The target is a HigA-like antitoxin from Gammaproteobacteria. The site is a largely helical surface, together with the loop at the N-terminus, where several arginines lie beside hydrophobic side chains.

Target sequence: MISRHPGGIIRRRYLEPLKLTMTDLAEAMGVSLSSVSRVVNEKAELTSEMALRLSHVIGGTPEMWVGLQTAYSLEKAKAEFSAEGLKRLNPALGEEAAA

The binder is an antibody Fv, starting from: VH: EVQLVQSGAEVKKPGESLKISCKGSGYNFMFATIGWVRQMPGKGLEWMGDILPELGLIYYSEKFKVQVTISADKSISTAYLQWSSLKASDTAMYYCARTNLLNIPGFDYWGQGTLVTVSS VL: DIVMTQTPLSLSVTPGQPASISCRSSQSLLFFDGNQLLHWYLQKPGQSPQLLIYEASNRFEGVPDRFSGSGSGTDFTLKISRVEAEDVGVYYCMQDKAIPKTFGQGTKVEIK

Predicted structure:
Amino acid sequence: MISRHPGGIIRRRYLEPLKLTMTDLAEAMGVSLSSVSRVVNEKAELTSEMALRLSHVIGGTPEMWVGLQTAYSLEKAKAEFSAEGLKRLNPALGEEAAA
Amino acid sequence: EVQLVQSGAEVKKPGESLKISCKGSGYNFMFATIGWVRQMPGKGLEWMGDILPELGLIYYSEKFKVQVTISADKSISTAYLQWSSLKASDTAMYYCARTNLLNIPGFDYWGQGTLVTVSS
Amino acid sequence: DIVMTQTPLSLSVTPGQPASISCRSSQSLLFFDGNQLLHWYLQKPGQSPQLLIYEASNRFEGVPDRFSGSGSGTDFTLKISRVEAEDVGVYYCMQDKAIPKTFGQGTKVEIK
């Protein structure tokens, strides 16, 4: 499954339909254009602080925005992940998973 | 499992009001967009509008903007499509469909459809 | 509005033979992240539409590997390598790059 970075969602669901620019967003959020640009262009993670500002300015909840970022980051990590060589310390998880 | 369950078929007369529903389950409604799609008898699919309940946004096709109202109740994971005054030309199948902002663009799961028949 | 044009509008196929459906958009469907915002749906007789291919080339979960999508920009293709009886129905492409979202006219696939 492909997860979406919040930056693309901000662009597609807010900026484009409402005819807003990244400059408009940065001014409203009280942050630099560079900070907004990196997130909207998917070059930086959406931090909790940015999620708070974003939710205040354009809506949604901080939990929604952080959730989107977390899902994206985790799915990317899973694509490269291997459990080979890892050991389970919690007995409730059962025996060590095969590599 | 993701499910969208729509309210049952309706037979109405011109001028009557109607509100049909689409209840979602098996996913977090916080990340959903619910779209409404019309299919007139023997015809193709037409997008009517989207609601993004958590974001507080509603987008309408200009064709349908003044004819219907789209709404949602987040507390019961339900989206609605309603008419204040039905016309015979509103006779169609109406589907709801969702987009999961977490994973997949596009309408990945669809309701079973609600047949609305408006006859004099 | 982005106009979506499907060809052919009707297709009659011998079981086990390939089928190909074209979808052309009046504007590029390429999004800034490199994804093509074009999706394919199948509506089997008497059923709701179901997602087959998202973002031009990705099979949705549970979709058989005989279905494949390709294309970019304004020209897209859905291919069925070997048509089966269960593949009968109307195939639609849809763009969701711009509002309003728009569907192609549909391609009815039948077994002859």

Numbering runs sequentially along each chain rather than by an antibody scheme. All structures and mutation effects here are inferred from computer predictions, not measured. Each mutant is made from, and compared with, the best design so far.

What does heavy-chain P105E do? This CDR-H3 proline has no consistent contact with the target.

Result: The mutation is predicted to be neutral, and the starting design stays. The glutamate forms salt bridges with target R4, R12 and R13, so the contacts do not explain the lack of gain.

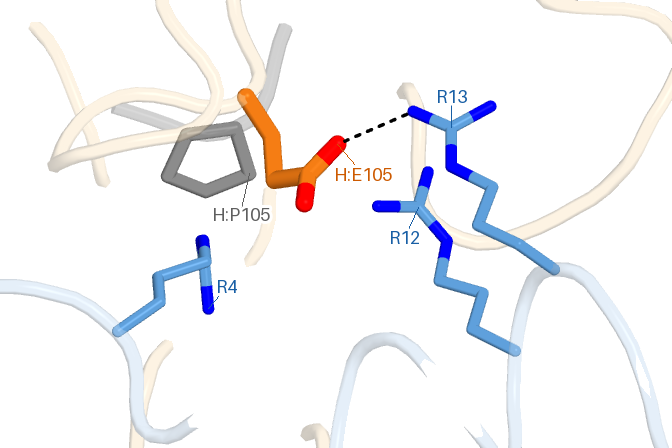
Heavy-chain P105E, with the old side chain gray, the new one orange, and target R4, R12 and R13 blue. The close-ups each come from a single predicted structure, whose polar contacts are dashed; the text goes by what most predictions agree on, which may be fewer bonds.

What about light-chain K101Y? The CDR-L3 lysine holds its positive charge close to target R13.

Result: The calculation strongly favors this mutant, making it the best design so far. The tyrosine hydrogen-bonds to R13, and heavy-chain N103 and I104 gain contacts with target R4 and I9, respectively. Relief of charge repulsion is the likely main cause.

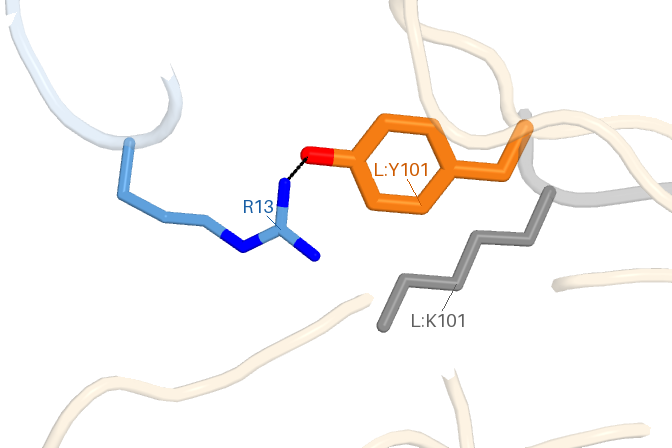
Light-chain K101Y beside target R13.

How does heavy-chain L52Y + Y59Q + I104V fare? In CDR-H2, L52 grazes target R13, while Y59 hydrogen-bonds to that arginine's backbone and rests on target P17 and L18. In CDR-H3, I104 lies against target I9, R12 and R13.

Result: This mutant is expected to be a much weaker binder and is dropped. It cannot be placed reliably on the target, so there are no new contacts to interpret, and no single mutation can be blamed.

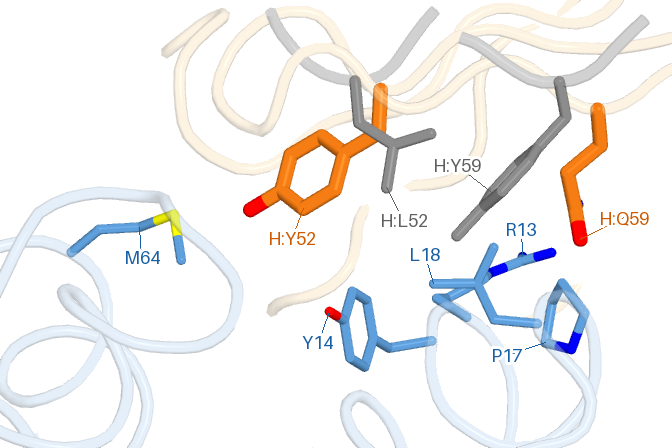
Heavy-chain L52Y and Y59Q with target R13, Y14, P17, L18 and M64.

What happens with heavy-chain L102W? This CDR-H3 leucine touches target L68, and its backbone hydrogen-bonds to the backbone of target R4.

Result: The mutation is predicted to be damaging, so leucine stays. Tryptophan contacts target R4, I9 and L68 and bonds to the backbone of H5, but the backbone pairing with R4 disappears, as does the bond from heavy-chain E54 to target T61. The bulky ring probably shifts the fit.

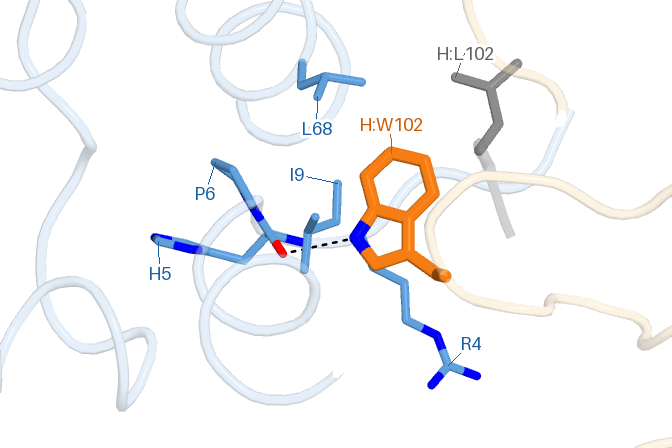
Heavy-chain L102W, with the old binder overlaid on the new pose, near target R4, H5, I9 and L68.

How does heavy-chain L52W compare? The leucine only just reaches target R13.

Result: It is favored by the calculation and carried forward. Tryptophan lies against target R13, M64 and W65, while heavy-chain D50 gains a salt bridge to R13. The larger ring plausibly fills hydrophobic space that leucine leaves empty.

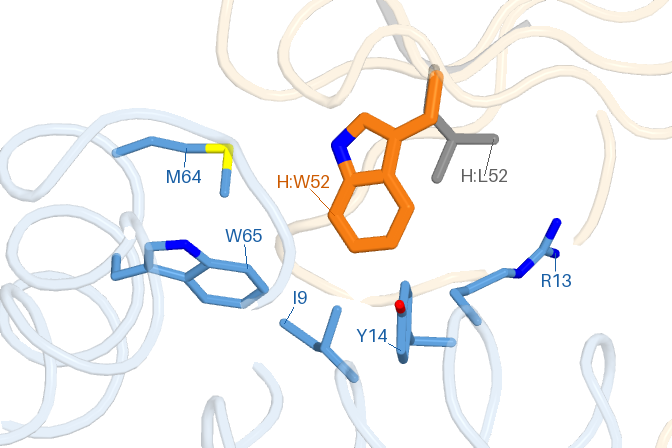
Heavy-chain L52W among target I9, R13, Y14, M64 and W65.

Does light-chain Y54F make a difference? This framework tyrosine rests against target M1.

Result: The swap is predicted to be tolerated, without benefit, and is not kept. Phenylalanine touches target I2 instead, and nearby contacts with the N-terminus reshuffle. The hydroxyl appears dispensable.

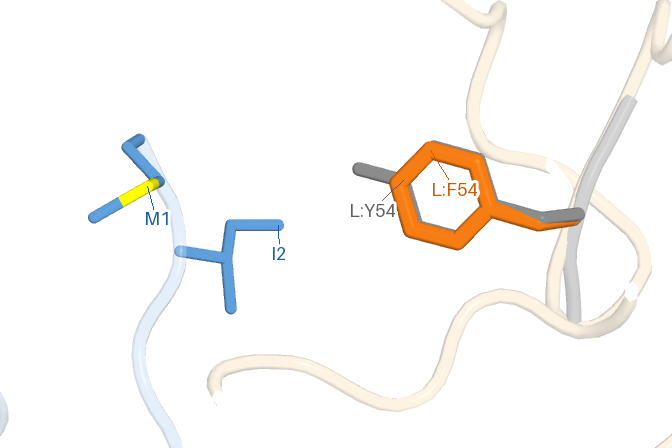
Light-chain Y54F with target M1 and I2.

What follows from heavy-chain L102V? The leucine contacts target L68 and pairs backbone to backbone with target R4.

Result: The calculation is indifferent, and leucine remains. Valine trades L68 for target S3 but, unlike tryptophan, preserves the backbone bond. That pairing may matter more than the side chain's own contacts.

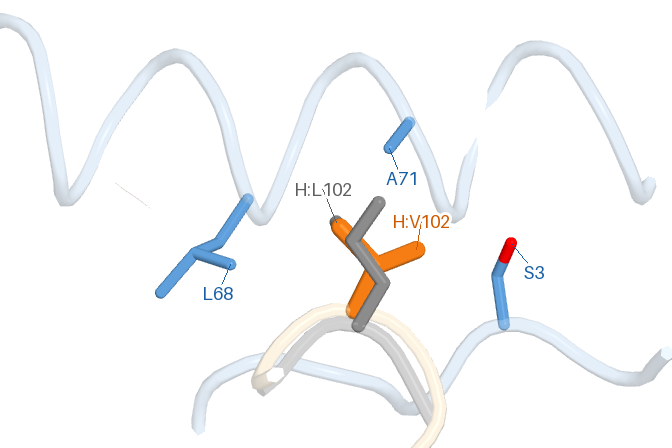
Heavy-chain L102V near target S3, L68 and A71.

What does light-chain Y101W change? The tyrosine hydrogen-bonds to target R13.

Result: Binding is expected to be about the same, so tyrosine stays. Tryptophan only brushes R13, suggesting that the earlier gain owes more to removing lysine than to adding a hydrogen bond.

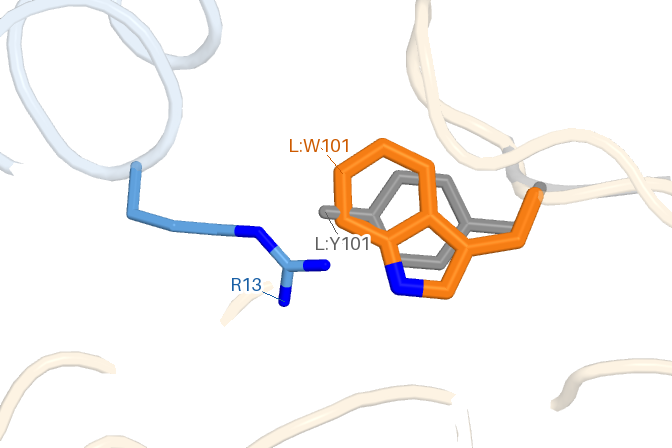
Light-chain Y101W beside target R13.

How does heavy-chain L101D fare? This CDR-H3 leucine makes glancing contact with target I9, R13 and L68.

Result: The mutant is strongly disfavored by the calculation and set aside. Aspartate forms a salt bridge with R13, but that arginine loses its bonds to light-chain D96 and Y101. The new charge may compete with these partners, and shedding its water beside hydrophobic residues is probably costly.

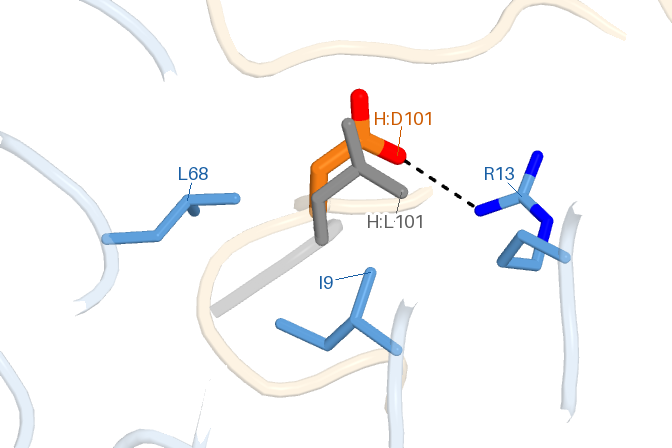
Heavy-chain L101D with target I9, R13 and L68.

How does heavy-chain I104D fare? The isoleucine, in the same loop, sits against target I9, R12 and R13.

Result: This mutant is expected to be a stronger binder and becomes the best design so far. Aspartate forms salt bridges with both R12 and R13, although R13 loses its bonds to heavy-chain D50 and Y59. A short acidic side chain here seems well placed to serve both arginines.

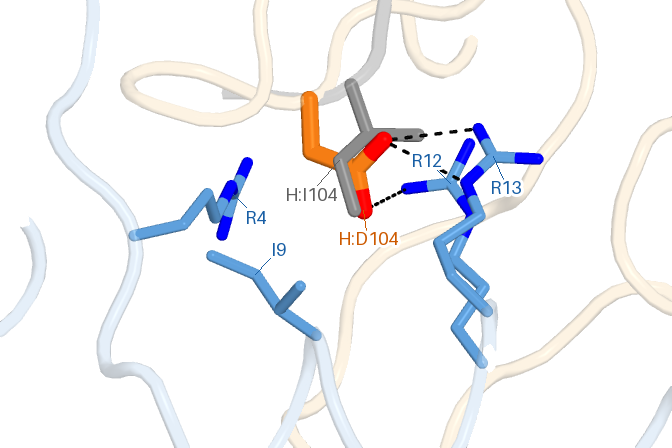
Heavy-chain I104D among target R4, I9, R12 and R13.

What comes of heavy-chain P105I + light-chain D33N + light-chain K97R? The proline now touches target M1, the CDR-L1 aspartate sits near the like charge of target E42, and the CDR-L3 lysine scarcely reaches target E16.

Result: The combination is predicted to be advantageous, and all three mutations are carried forward. The arginine forms a salt bridge with E16, the asparagine removes a negative charge beside E42, and the isoleucine skims target R4. Better charge matching is a plausible reason, but the individual contributions cannot be separated.

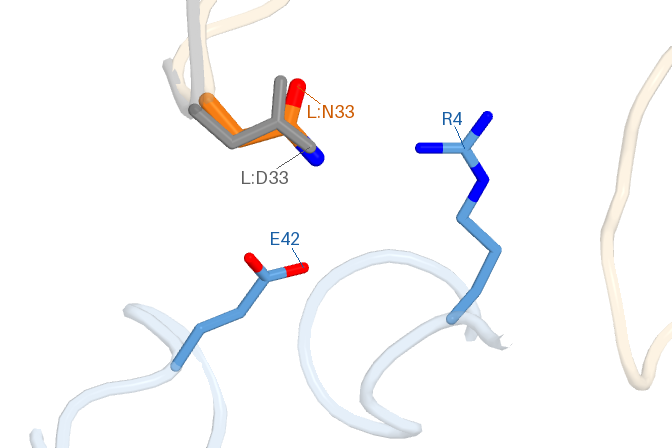
Light-chain D33N with target R4 and E42.

What is the effect of light-chain Y101V? The tyrosine now makes only light contact with target R12 and R13.

Result: Valine is predicted to be tolerated but is not adopted. It has no lasting target contact, which again suggests that avoiding a positive charge is what counts here.

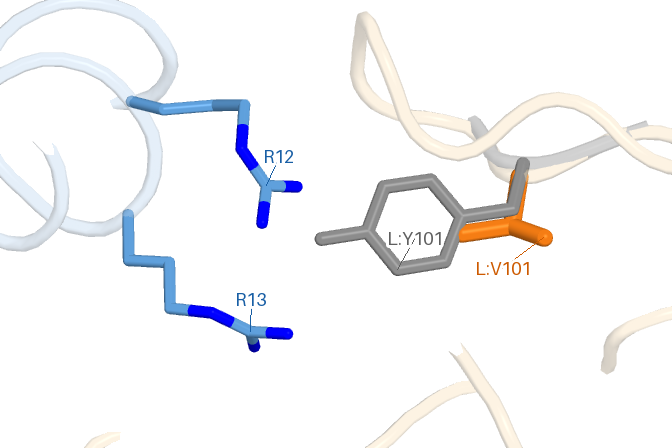
Light-chain Y101V near target R12 and R13.

What about heavy-chain N103F? This CDR-H3 asparagine touches target I2 and makes a backbone hydrogen bond with target R4.

Result: The calculation favors neither version, so asparagine stays. Phenylalanine keeps both interactions and adds target M1 and S3, while light-chain Y54 loses target I2. Extra packing against a chain end may be worth little.

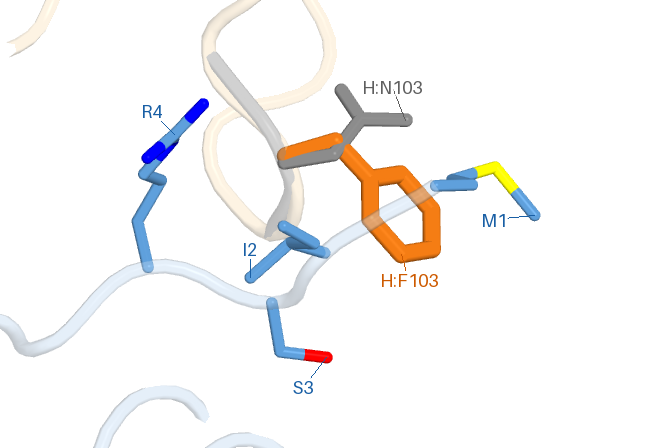
Heavy-chain N103F alongside target M1, I2, S3 and R4.

Does heavy-chain Y59M alter the picture? The tyrosine covers target P17 and L18 and once again bonds to the backbone of target R13.

Result: Predicted binding is essentially unchanged, and tyrosine is retained. Methionine loses the hydrogen bond but still covers P17 and L18, so hydrophobic contact appears sufficient.

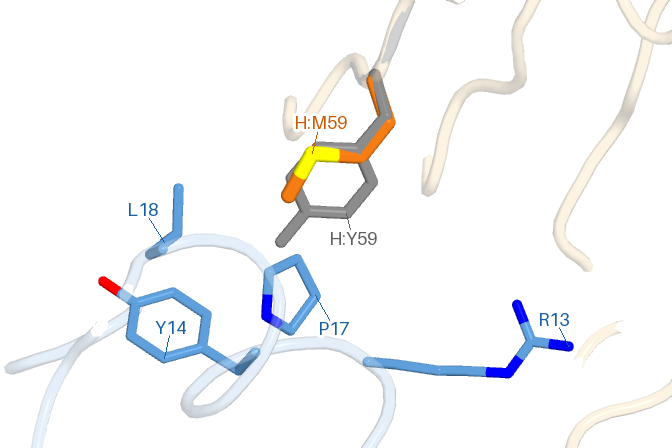
Heavy-chain Y59M with target R13, Y14, P17 and L18.

How does heavy-chain L102F compare? The leucine still touches target L68 and pairs with the backbone of target R4.

Result: The mutation is predicted to be neutral and is not kept. Phenylalanine preserves both interactions and reaches target A71, while a few contacts elsewhere come and go. As with valine, tolerance may reflect the intact backbone pairing.

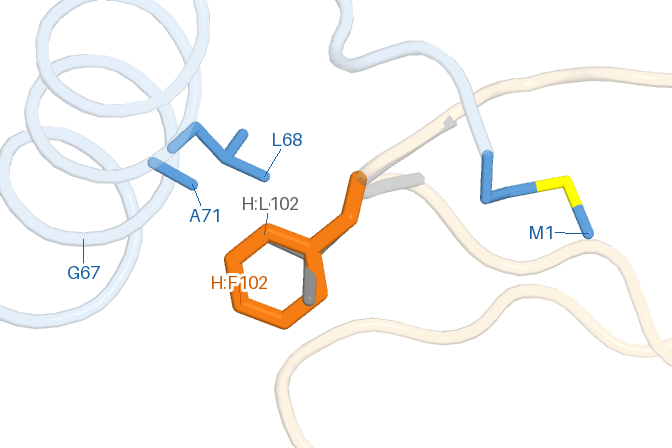
Heavy-chain L102F near target M1, G67, L68 and A71.

What happens with light-chain D96Y? This CDR-L3 aspartate holds target R12 through a salt bridge and a backbone hydrogen bond.

Result: The two designs come out about level in the calculation, so aspartate remains. Tyrosine keeps the backbone bond, leans on R12 and hydrogen-bonds to target R13, which may offset the lost salt bridge.

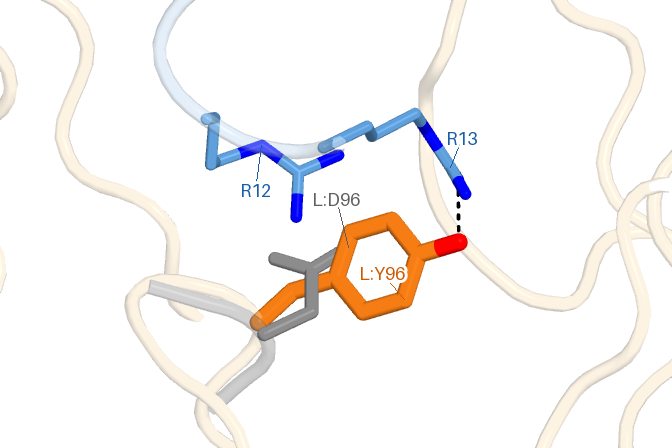
Light-chain D96Y beside target R12 and R13.

What does heavy-chain E54I do? The CDR-H2 glutamate contacts target G60 and M64 and hydrogen-bonds to target T61.

Result: This mutant is expected to bind about as well and is not taken forward. Isoleucine touches the same residues without the hydrogen bond, suggesting that covering this patch is enough.

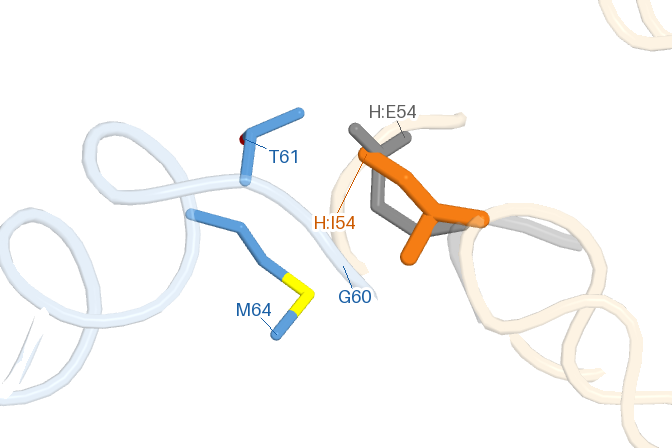
Heavy-chain E54I with target G60, T61 and M64.

What is the effect of heavy-chain F31Y? The CDR-H1 phenylalanine lies across target M64, G67 and L68.

Result: Tyrosine is predicted to be tolerated, with no advantage, so phenylalanine stays. The ring keeps the same contacts, which likely explains the tie, although heavy-chain E54 loses its bond to target T61.

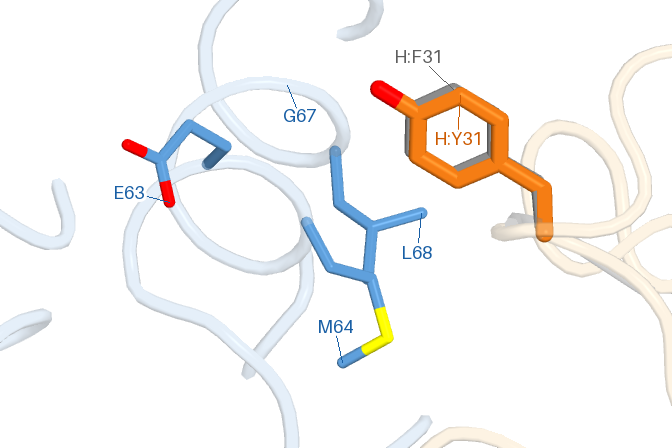
Heavy-chain F31Y against target E63, M64, G67 and L68.

The best design overall combines heavy-chain L52W + I104D + P105I with light-chain D33N + K97R + K101Y. Its interface is confidently modelled, and the calculation strongly favors it over the start.

Its sequence: VH: EVQLVQSGAEVKKPGESLKISCKGSGYNFMFATIGWVRQMPGKGLEWMGDIWPELGLIYYSEKFKVQVTISADKSISTAYLQWSSLKASDTAMYYCARTNLLNDIGFDYWGQGTLVTVSS VL: DIVMTQTPLSLSVTPGQPASISCRSSQSLLFFNGNQLLHWYLQKPGQSPQLLIYEASNRFEGVPDRFSGSGSGTDFTLKISRVEAEDVGVYYCMQDRAIPYTFGQGTKVEIK

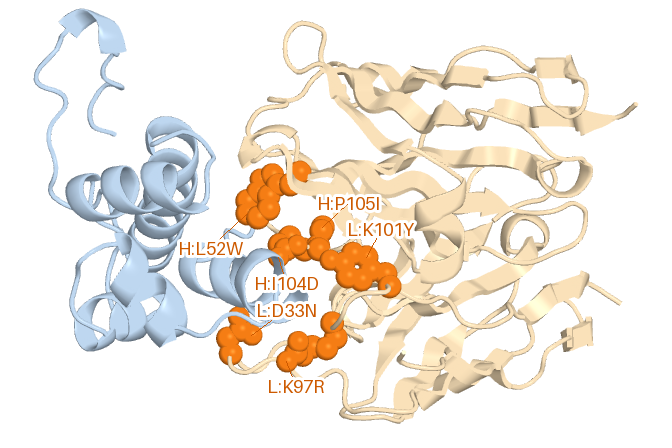
The whole final complex, with the target pale blue, the binder pale orange, and side chains that differ from the start as orange spheres.

For this target, the predictions chiefly favor a binder that accommodates its R12 and R13. That means an aspartate at heavy-chain 104 and an uncharged residue at light-chain 101, where tyrosine, tryptophan and valine all serve. Light-chain 96 can engage these arginines with either aspartate or tyrosine. Light-chain R97 facing target E16 and light-chain N33 near target E42 are favored as a package with heavy-chain I105.

The predictions also favor hydrophobic cover around target M64 and W65, notably tryptophan at heavy-chain 52, accompanied in the model by heavy-chain L55 and an aromatic ring at heavy-chain 31. Tyrosine or methionine at heavy-chain 59 suits target P17 and L18. Leucine, valine or phenylalanine at heavy-chain 102 maintains the backbone pairing with target R4.

The calculation disfavors lysine at light-chain 101, tryptophan at heavy-chain 102, aspartate in place of heavy-chain L101, and the heavy-chain combination L52Y + Y59Q + I104V. Even on this arginine-rich surface, an added acid can be predicted to help, do nothing or do serious harm, depending on where it sits.